The surface covered by this nanobody is a largely helical patch on HTH-type transcriptional repressor of iron proteins A, from Gammaproteobacteria, where polar and charged side chains lie beside a phenylalanine, several leucines and adjoining loops.

Target sequence: MPGADRPTADFPVQQTYLPTSQDKFLGPVLQALERCPADNTSLAVWASKVYTTERTLSRRCQQELGMSFSEWRQRLRFLHALSLLEQGKTVQDVALDVGYSSLPRLL

Starting nanobody: QVQLQESGGGLVQPGGSLRLSCAASGFTISSNPMYWVRQAPEKGLEWVSTIFGRDGVTYYKDSVKGRFTVSRDNAKNTLYLQMNSLKPEDAAQYYCATFDDGSPAEFYRGQGTQVTVSS

This is the structural model for those sequences.
């Protein structure tokens, strides 16, 4: 499934760009997250699942995606939540659906 | 430690403008998605705007598009929300926010700043 196939050249610029990769280690990780954005599996555990190291996967994220794994997953989750947020659903209601805690923490 | 401190709220008339600030410390706002959310009394948090990391791509709730502009000053590690053409329905406590990439991932916000719109 080309779930991360989001060309930017001739298409609406209002969509959040979510880069993709055909990297043998990173590609399967991104594909799995596209199917289940709420998956909270750590990068270290993903590295184990695809038979590499966290350092290697982290480097591939920078090289292939231009961003960290954390930022990529947050963009993915935001994209899945975007229509609900635009409808005015609360942050708490939508956050659980895409894998975040429902309660804001006071900083 | 992550800290967020909002400021710039106040009382304005309908149609007026305010600029909110969010001073961040303990992380770099240019490397992380940042959010503006708001809460009216007896309501949950409502998403207002997002600005993404290095590329600075922005998104807005439909009801604020064209009236609000999110921006940042990376040198000051500060996020802004310029609010123009304010309406009574915009009155709320406004928060800047970010997500911690943990397991579970957590949503963080500051103490907020109050925006009141009245004639």
């Amino acid at each position: 499934m080309p779930g991360a196939d989001r060309p930017t050249a001739d298409f609406p610029v209002q969509q959040t760009y979510l880069p993709t990769s055909q990297d043998k280690f990173l590609g399967p990780v991104l594909q799995a997250l596209e199917r289940c954005p709420a998956d909270n599996t750590s990068l270290a555990v993903w590295a184990s699942k695809v038979y590499t190291t966290e350092r290697t996967l982290s480097r591939r994220c920078q090289q292939e995606l231009g961003m960290s794994f954390s930022e990529w997953r947050q963009r993915l989750r935001f994209l899945h939540a975007l229509s609900l947020l635009e409808q005015g659903k609360t942050v708490q209601d939508v956050a659980l659906d895409v894998g975040y805690s429902s309660l804001p923490r006071l900083l | 430690q992550v800290q967020l401190q909002e400021s710039g709220g106040g009382l304005v008339q309908p149609g007026g403008s305010l600029r909110l600030s969010c001073a961040a410390s303990g992380f770099t706002i240019s490397s992380n998605p940042m959010y503006w959310v708001r809460q009216a009394p007896e309501k949950g948090l409502e998403w207002v705007s997002t600005i993404f990391g290095r590329d600075g791509v922005t998104y807005y709730k439909d009801s604020v598009k064209g009236r609000f502009t999110v921006s940042r000053d990376n040198a000051k590690n500060t996020l802004y929300l310029q609010m123009n053409s304010l309406k009574p329905e915009d009155a709320a406590q406004y928060y800047c926010a970010t997500f911690d990439d943990g397991s579970p991932a957590e949503f963080y916000r500051g103490q907020g700043t109050q925006v009141t719109v009245s004639s």

Structures and outcomes alike come from a prediction model and are plausible estimates, not measurements. Numbering runs sequentially along each chain and follows no antibody scheme. Each design is built on, and compared with, the best so far, called the incumbent.

The first design carries Y59F in CDR2, where the tyrosine rests against target F78 and L82. It ranks lower than the start. Phenylalanine keeps both contacts, while binder F52 gains target Y17 and binder E106 loses its hydrogen bond to target S101. The local contacts do not explain why the hydroxyl matters.

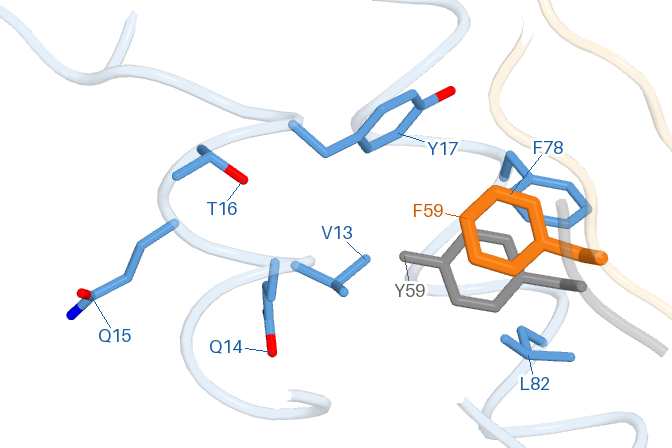
Y59F near target Y17, F78 and L82, with the old side chain gray, the new one orange and target residues blue. Only one of the repeated predictions is pictured each time, with dashes for its possible hydrogen bonds; the text counts only contacts that most of the models share.

S103K replaces a CDR3 serine that grazes target N40. The replacement is predicted to destabilize the complex severely, and no reliable binding arrangement emerges. A long, charged side chain may be hard to accommodate here.

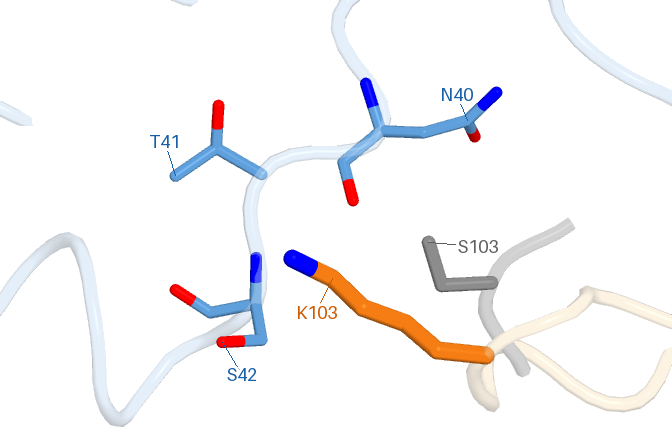
S103K laid onto the incumbent's pose, beside target N40, T41 and S42.

Y35I+F52L+F99S alters an aromatic residue in each CDR. Binder Y35 lightly touches target Q74 and F78, F52 lies against target R75 and F78, and F99 meets target Y100. The design ranks far lower and cannot be placed with confidence. Lost packing is a plausible cause, but no single replacement can be blamed.

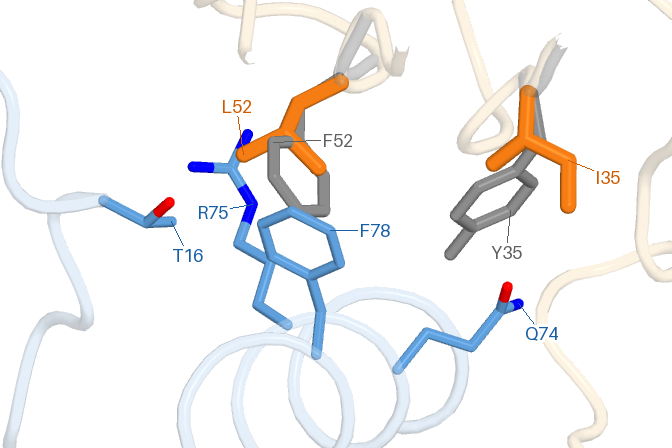
F52L and Y35I superimposed on the incumbent's pose, with target Q74, R75 and F78.

A105P changes a CDR3 alanine that contacts target Y100 and forms a main-chain hydrogen bond with target S101. It is computed to be strongly unfavorable, leaving the binding geometry uncertain. Proline lacks an amide hydrogen and restricts the backbone, either of which could disrupt this pairing.

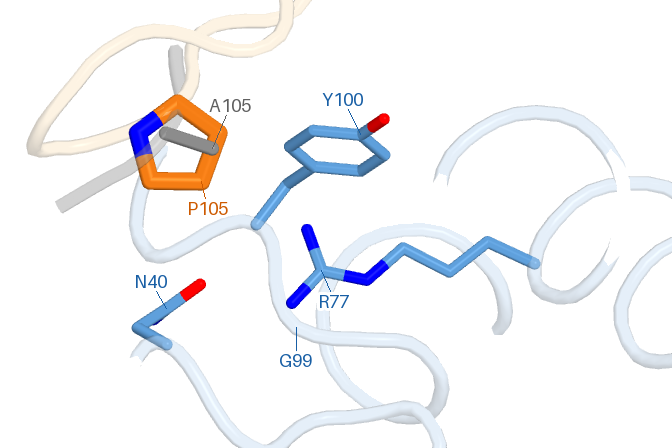
A105P with target N40, R77, G99 and Y100.

D55E lengthens the CDR2 aspartate that forms a salt bridge with target R75. The modelled interface deteriorates sharply, and no dependable pose remains. Because the charge is conserved, the site probably depends on the reach of aspartate or its influence on loop shape.

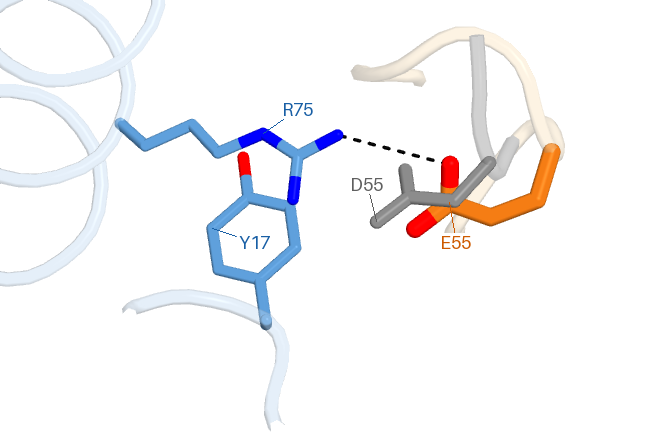
D55E beside target Y17 and R75.

S31D+P33A+E106Y spans CDR1 and CDR3. Binder S31 brushes target E71, P33 sits against target E71 and Q74, and E106 hydrogen-bonds to target S101. The ranking is essentially unchanged, and the start remains the incumbent. Binder D31 stays peripheral, the A33 backbone bonds to target Q74, Y106 lies along target S101 and R105, and F99 reaches target A95. Gains and losses may cancel.

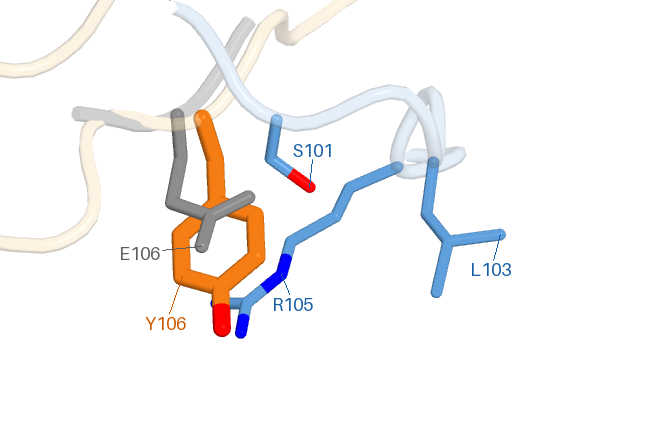
E106Y with target S101, L103 and R105.

E106Q removes the charge from the same glutamate, the partner of target S101. The result is computed to be unfavorable. Glutamine bonds to target R105 instead, and binder R109 gains contact with target L106. A neutral amide may offer less near this arginine than either a carboxylate or a broad aromatic ring.

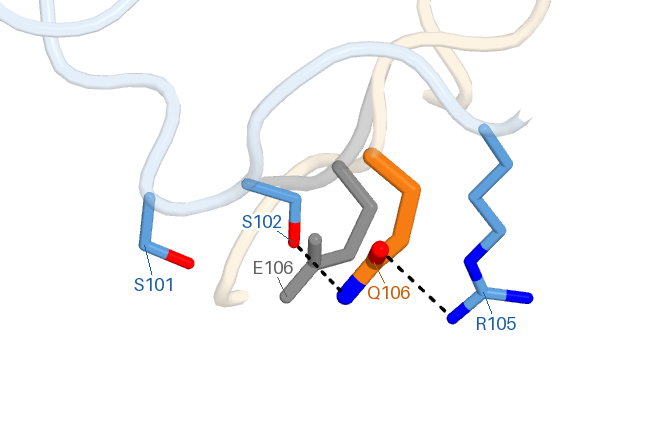
E106Q with target S101, S102 and R105.

D55E+F99W+Y108E changes the binder's partners for target R75 and Y100, together with a CDR3 tyrosine that has no persistent contact. This design ranks far lower, with no trustworthy placement. D55E alone has a similar effect, so little can be inferred about the other two replacements.

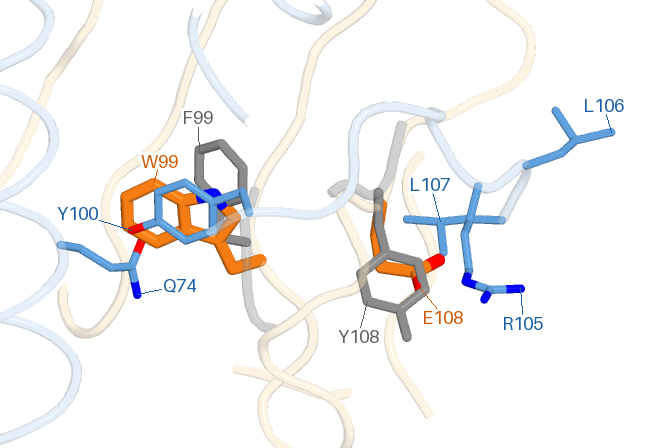
F99W and Y108E laid onto the incumbent's pose, near target Q74, Y100, R105 and L107.

R54S shortens a CDR2 arginine that only skims target G66 and E71. The modelled interface improves, and this design becomes the incumbent. Serine contacts target M67 and hydrogen-bonds to target E71 and R75, with its backbone also engaging E71, although binder E106 loses its bond to target S101. A small residue probably lets the loop settle closer while removing a positive charge near target R75.

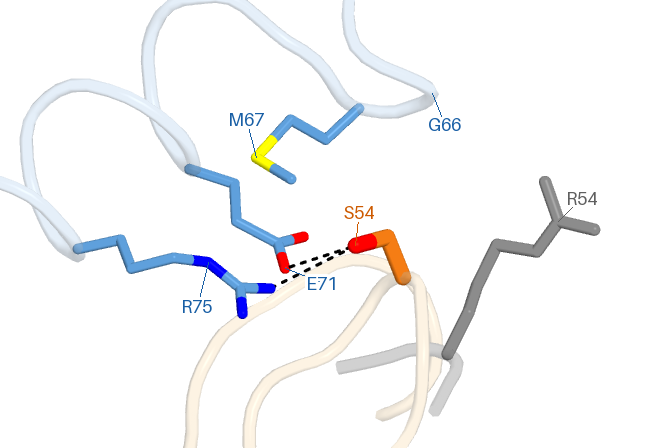
R54S among target G66, M67, E71 and R75.

P33N replaces the CDR1 proline lying against target E71 and Q74. It is predicted to stabilize the complex and is carried forward with R54S. Asparagine hydrogen-bonds to the backbone of target E71, binder Y35 settles on target F78, and the binder F99 backbone bonds to target Q74. Binder S54 and Y59 lose contact with target M67 and T16, respectively. The benefit may reflect the new hydrogen bonds and relief of repulsion between binder D55 and target E71.

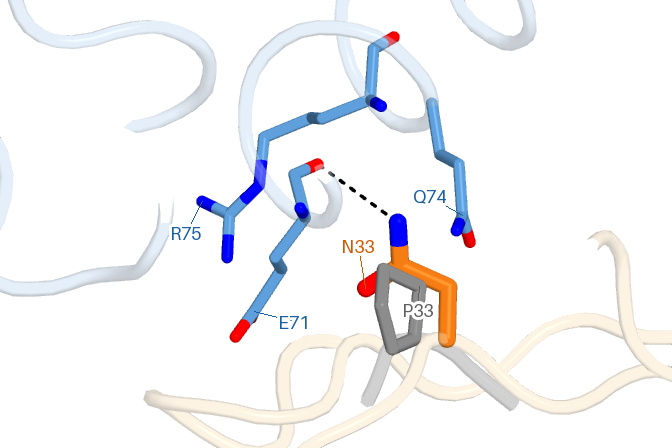
P33N facing target E71, Q74 and R75.

V57I enlarges a CDR2 valine in marginal contact with target T16. The computed effect is neutral, and valine is retained. Isoleucine only grazes target Q15 and Y17, so the extra carbon apparently adds little packing.

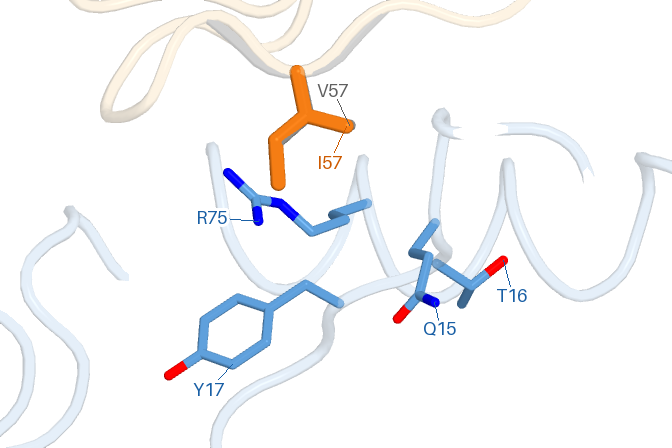
V57I near target Q15, T16 and Y17.

Y59L removes the CDR2 ring that now covers target F78, L79 and L82. The modelled interface deteriorates. Leucine contacts target Y17 and F78, and the nanobody shifts. Binder D101 gains a hydrogen bond to target S70, but V2 and L4 leave target L107, and N33 loses its bond to target E71. Together with Y59F, this suggests that hydrophobicity alone does not substitute for tyrosine.

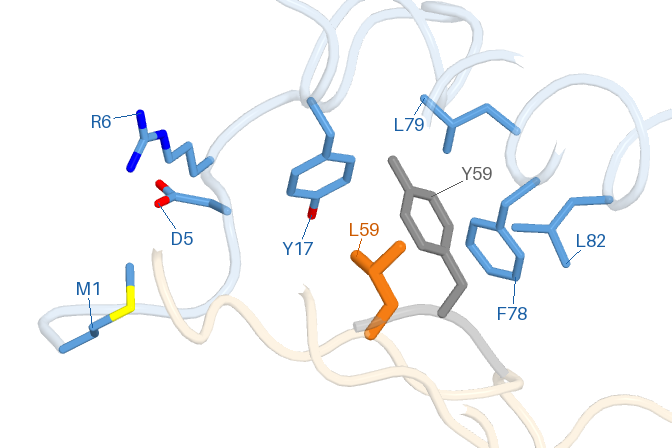
Y59L with target Y17, F78, L79 and L82.

F52D puts a carboxylate in place of the CDR2 ring that rests on target R75, F78 and L79. The design ranks far lower and yields no credible pose. Despite the nearby arginine, this site probably needs nonpolar surface and penalizes a buried charge.

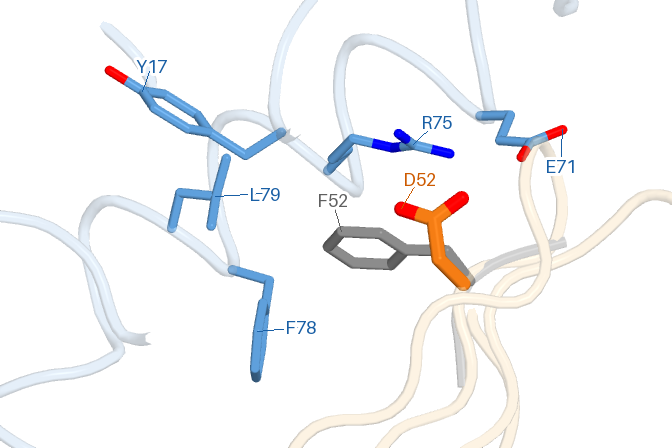
F52D superimposed on the incumbent's pose, with target R75, F78 and L79.

T50V+S54G+F99P combines replacements in CDR2 and CDR3. Binder T50 touches target F78, S54 hydrogen-bonds to target E71 and R75, and F99 contacts target Q74 and Y100, bonding to Q74 through its backbone. The combination is computed to be favorable and becomes the incumbent. Binder V50 and P99 keep the packing partners of their predecessors, whereas G54 only brushes target E71. Binder N33 trades its bond to target E71 for bonds with Q74, the G53 backbone engages target R75, and framework L45 loses its backbone bonds to target V91 and Q92. The loops may fit the helix better, although the contributions cannot be separated.

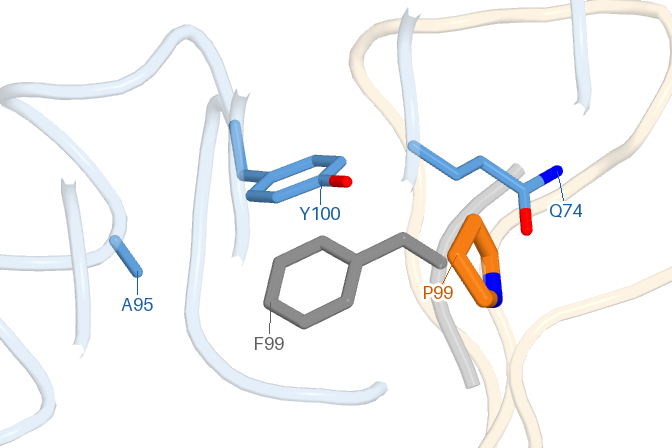
F99P with target Q74, A95 and Y100.

N33A+V50T+P104G alters the binder's partners for target Q74 and F78, along with a CDR3 proline that contacts target N40 and R73 and bonds through its backbone to target R77. The set is predicted to destabilize the complex. Binder A33 keeps its packing and backbone bond with target Q74, and T50 still meets target F78, but G104 makes no lasting contact and R109 leaves target L106. Loss of the proline's packing or the asparagine's side-chain bond could each contribute.

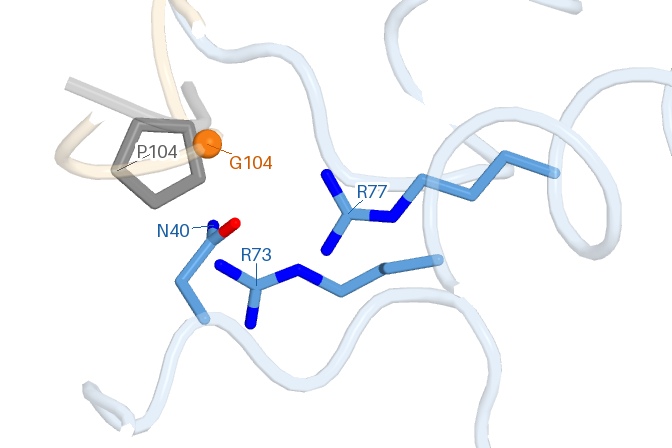
Binder P104G near target N40, R73 and R77.

S31V replaces the CDR1 serine at the fringe of target E71. The design ranks about level with the incumbent and is not adopted. Valine rests against E71, and binder N32 gains a hydrogen bond to target Q74, suggesting that added contact at this rim is worth little.

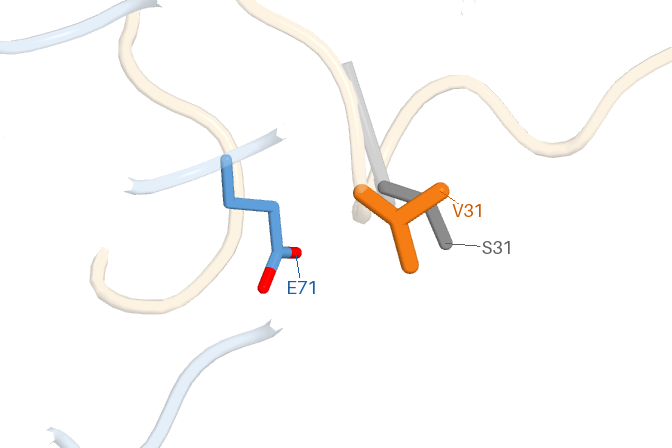
S31V beside target E71.

N33Y introduces a large ring where the binder's asparagine contacts and hydrogen-bonds to target Q74. The modelled interface deteriorates greatly. Tyrosine touches target Q74, R75 and F78 and bonds to R75, but the side-chain bond to the Q74 backbone disappears. Binder W47, G53 and V57 also lose their respective contacts with target F78, R75 and Y17. The ring appears to gain its contacts by displacing its neighbors.

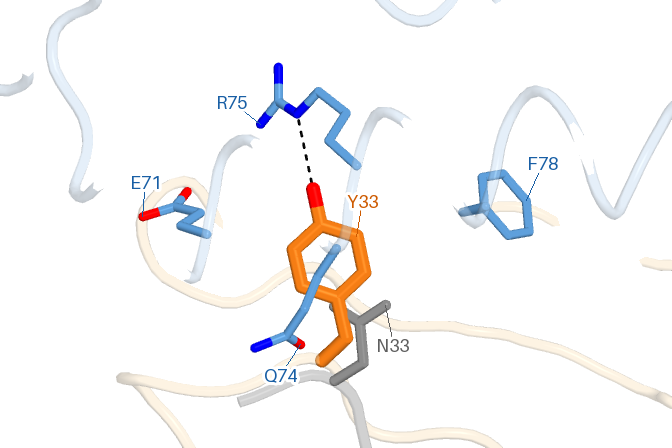
N33Y with target E71, Q74, R75 and F78.

The best design overall carries P33N+T50V+R54G+F99P and ranks far higher than the start, with a confidently predicted interface.

Final nanobody: QVQLQESGGGLVQPGGSLRLSCAASGFTISSNNMYWVRQAPEKGLEWVSVIFGGDGVTYYKDSVKGRFTVSRDNAKNTLYLQMNSLKPEDAAQYYCATPDDGSPAEFYRGQGTQVTVSS

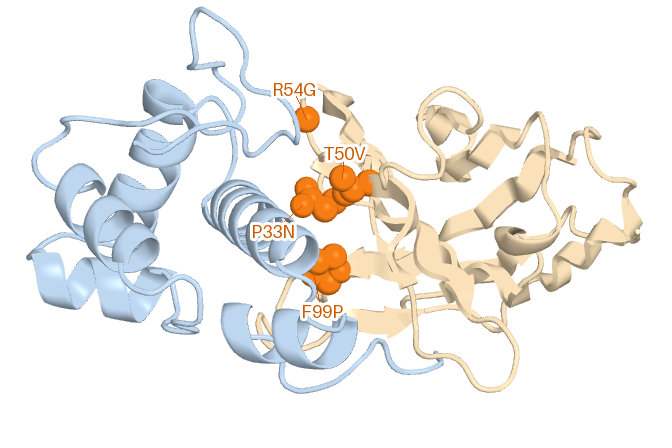
The final complex, with the target pale blue, the binder pale orange and side chains that differ from the start as orange spheres.

The predictions favor a binder that surrounds target F78 with aromatic and nonpolar side chains, here Y35, W47, V50, F52 and Y59, with tyrosine preferred over phenylalanine or leucine at 59. Against target E71, Q74 and R75, they favor compact binder residues: asparagine at 33, serine or glycine at 54, and aspartate at 55 for the salt bridge. In CDR3, binder P99 fits against target Q74 and Y100, binder P104 against target N40 and R73, and binder E106 pairs with target R105. Main-chain hydrogen bonds join binder A105, F107 and R109 to the target loop spanning S101 to L107, while binder V2, L4 and Y108 cover target L107. Binder positions 31 and 57 tolerate the replacements tried without predicted gain. The binder features to avoid are a bulky ring at 33, an acid at 52, a longer acid at 55, lysine at 103, proline at 105 and glutamine at 106.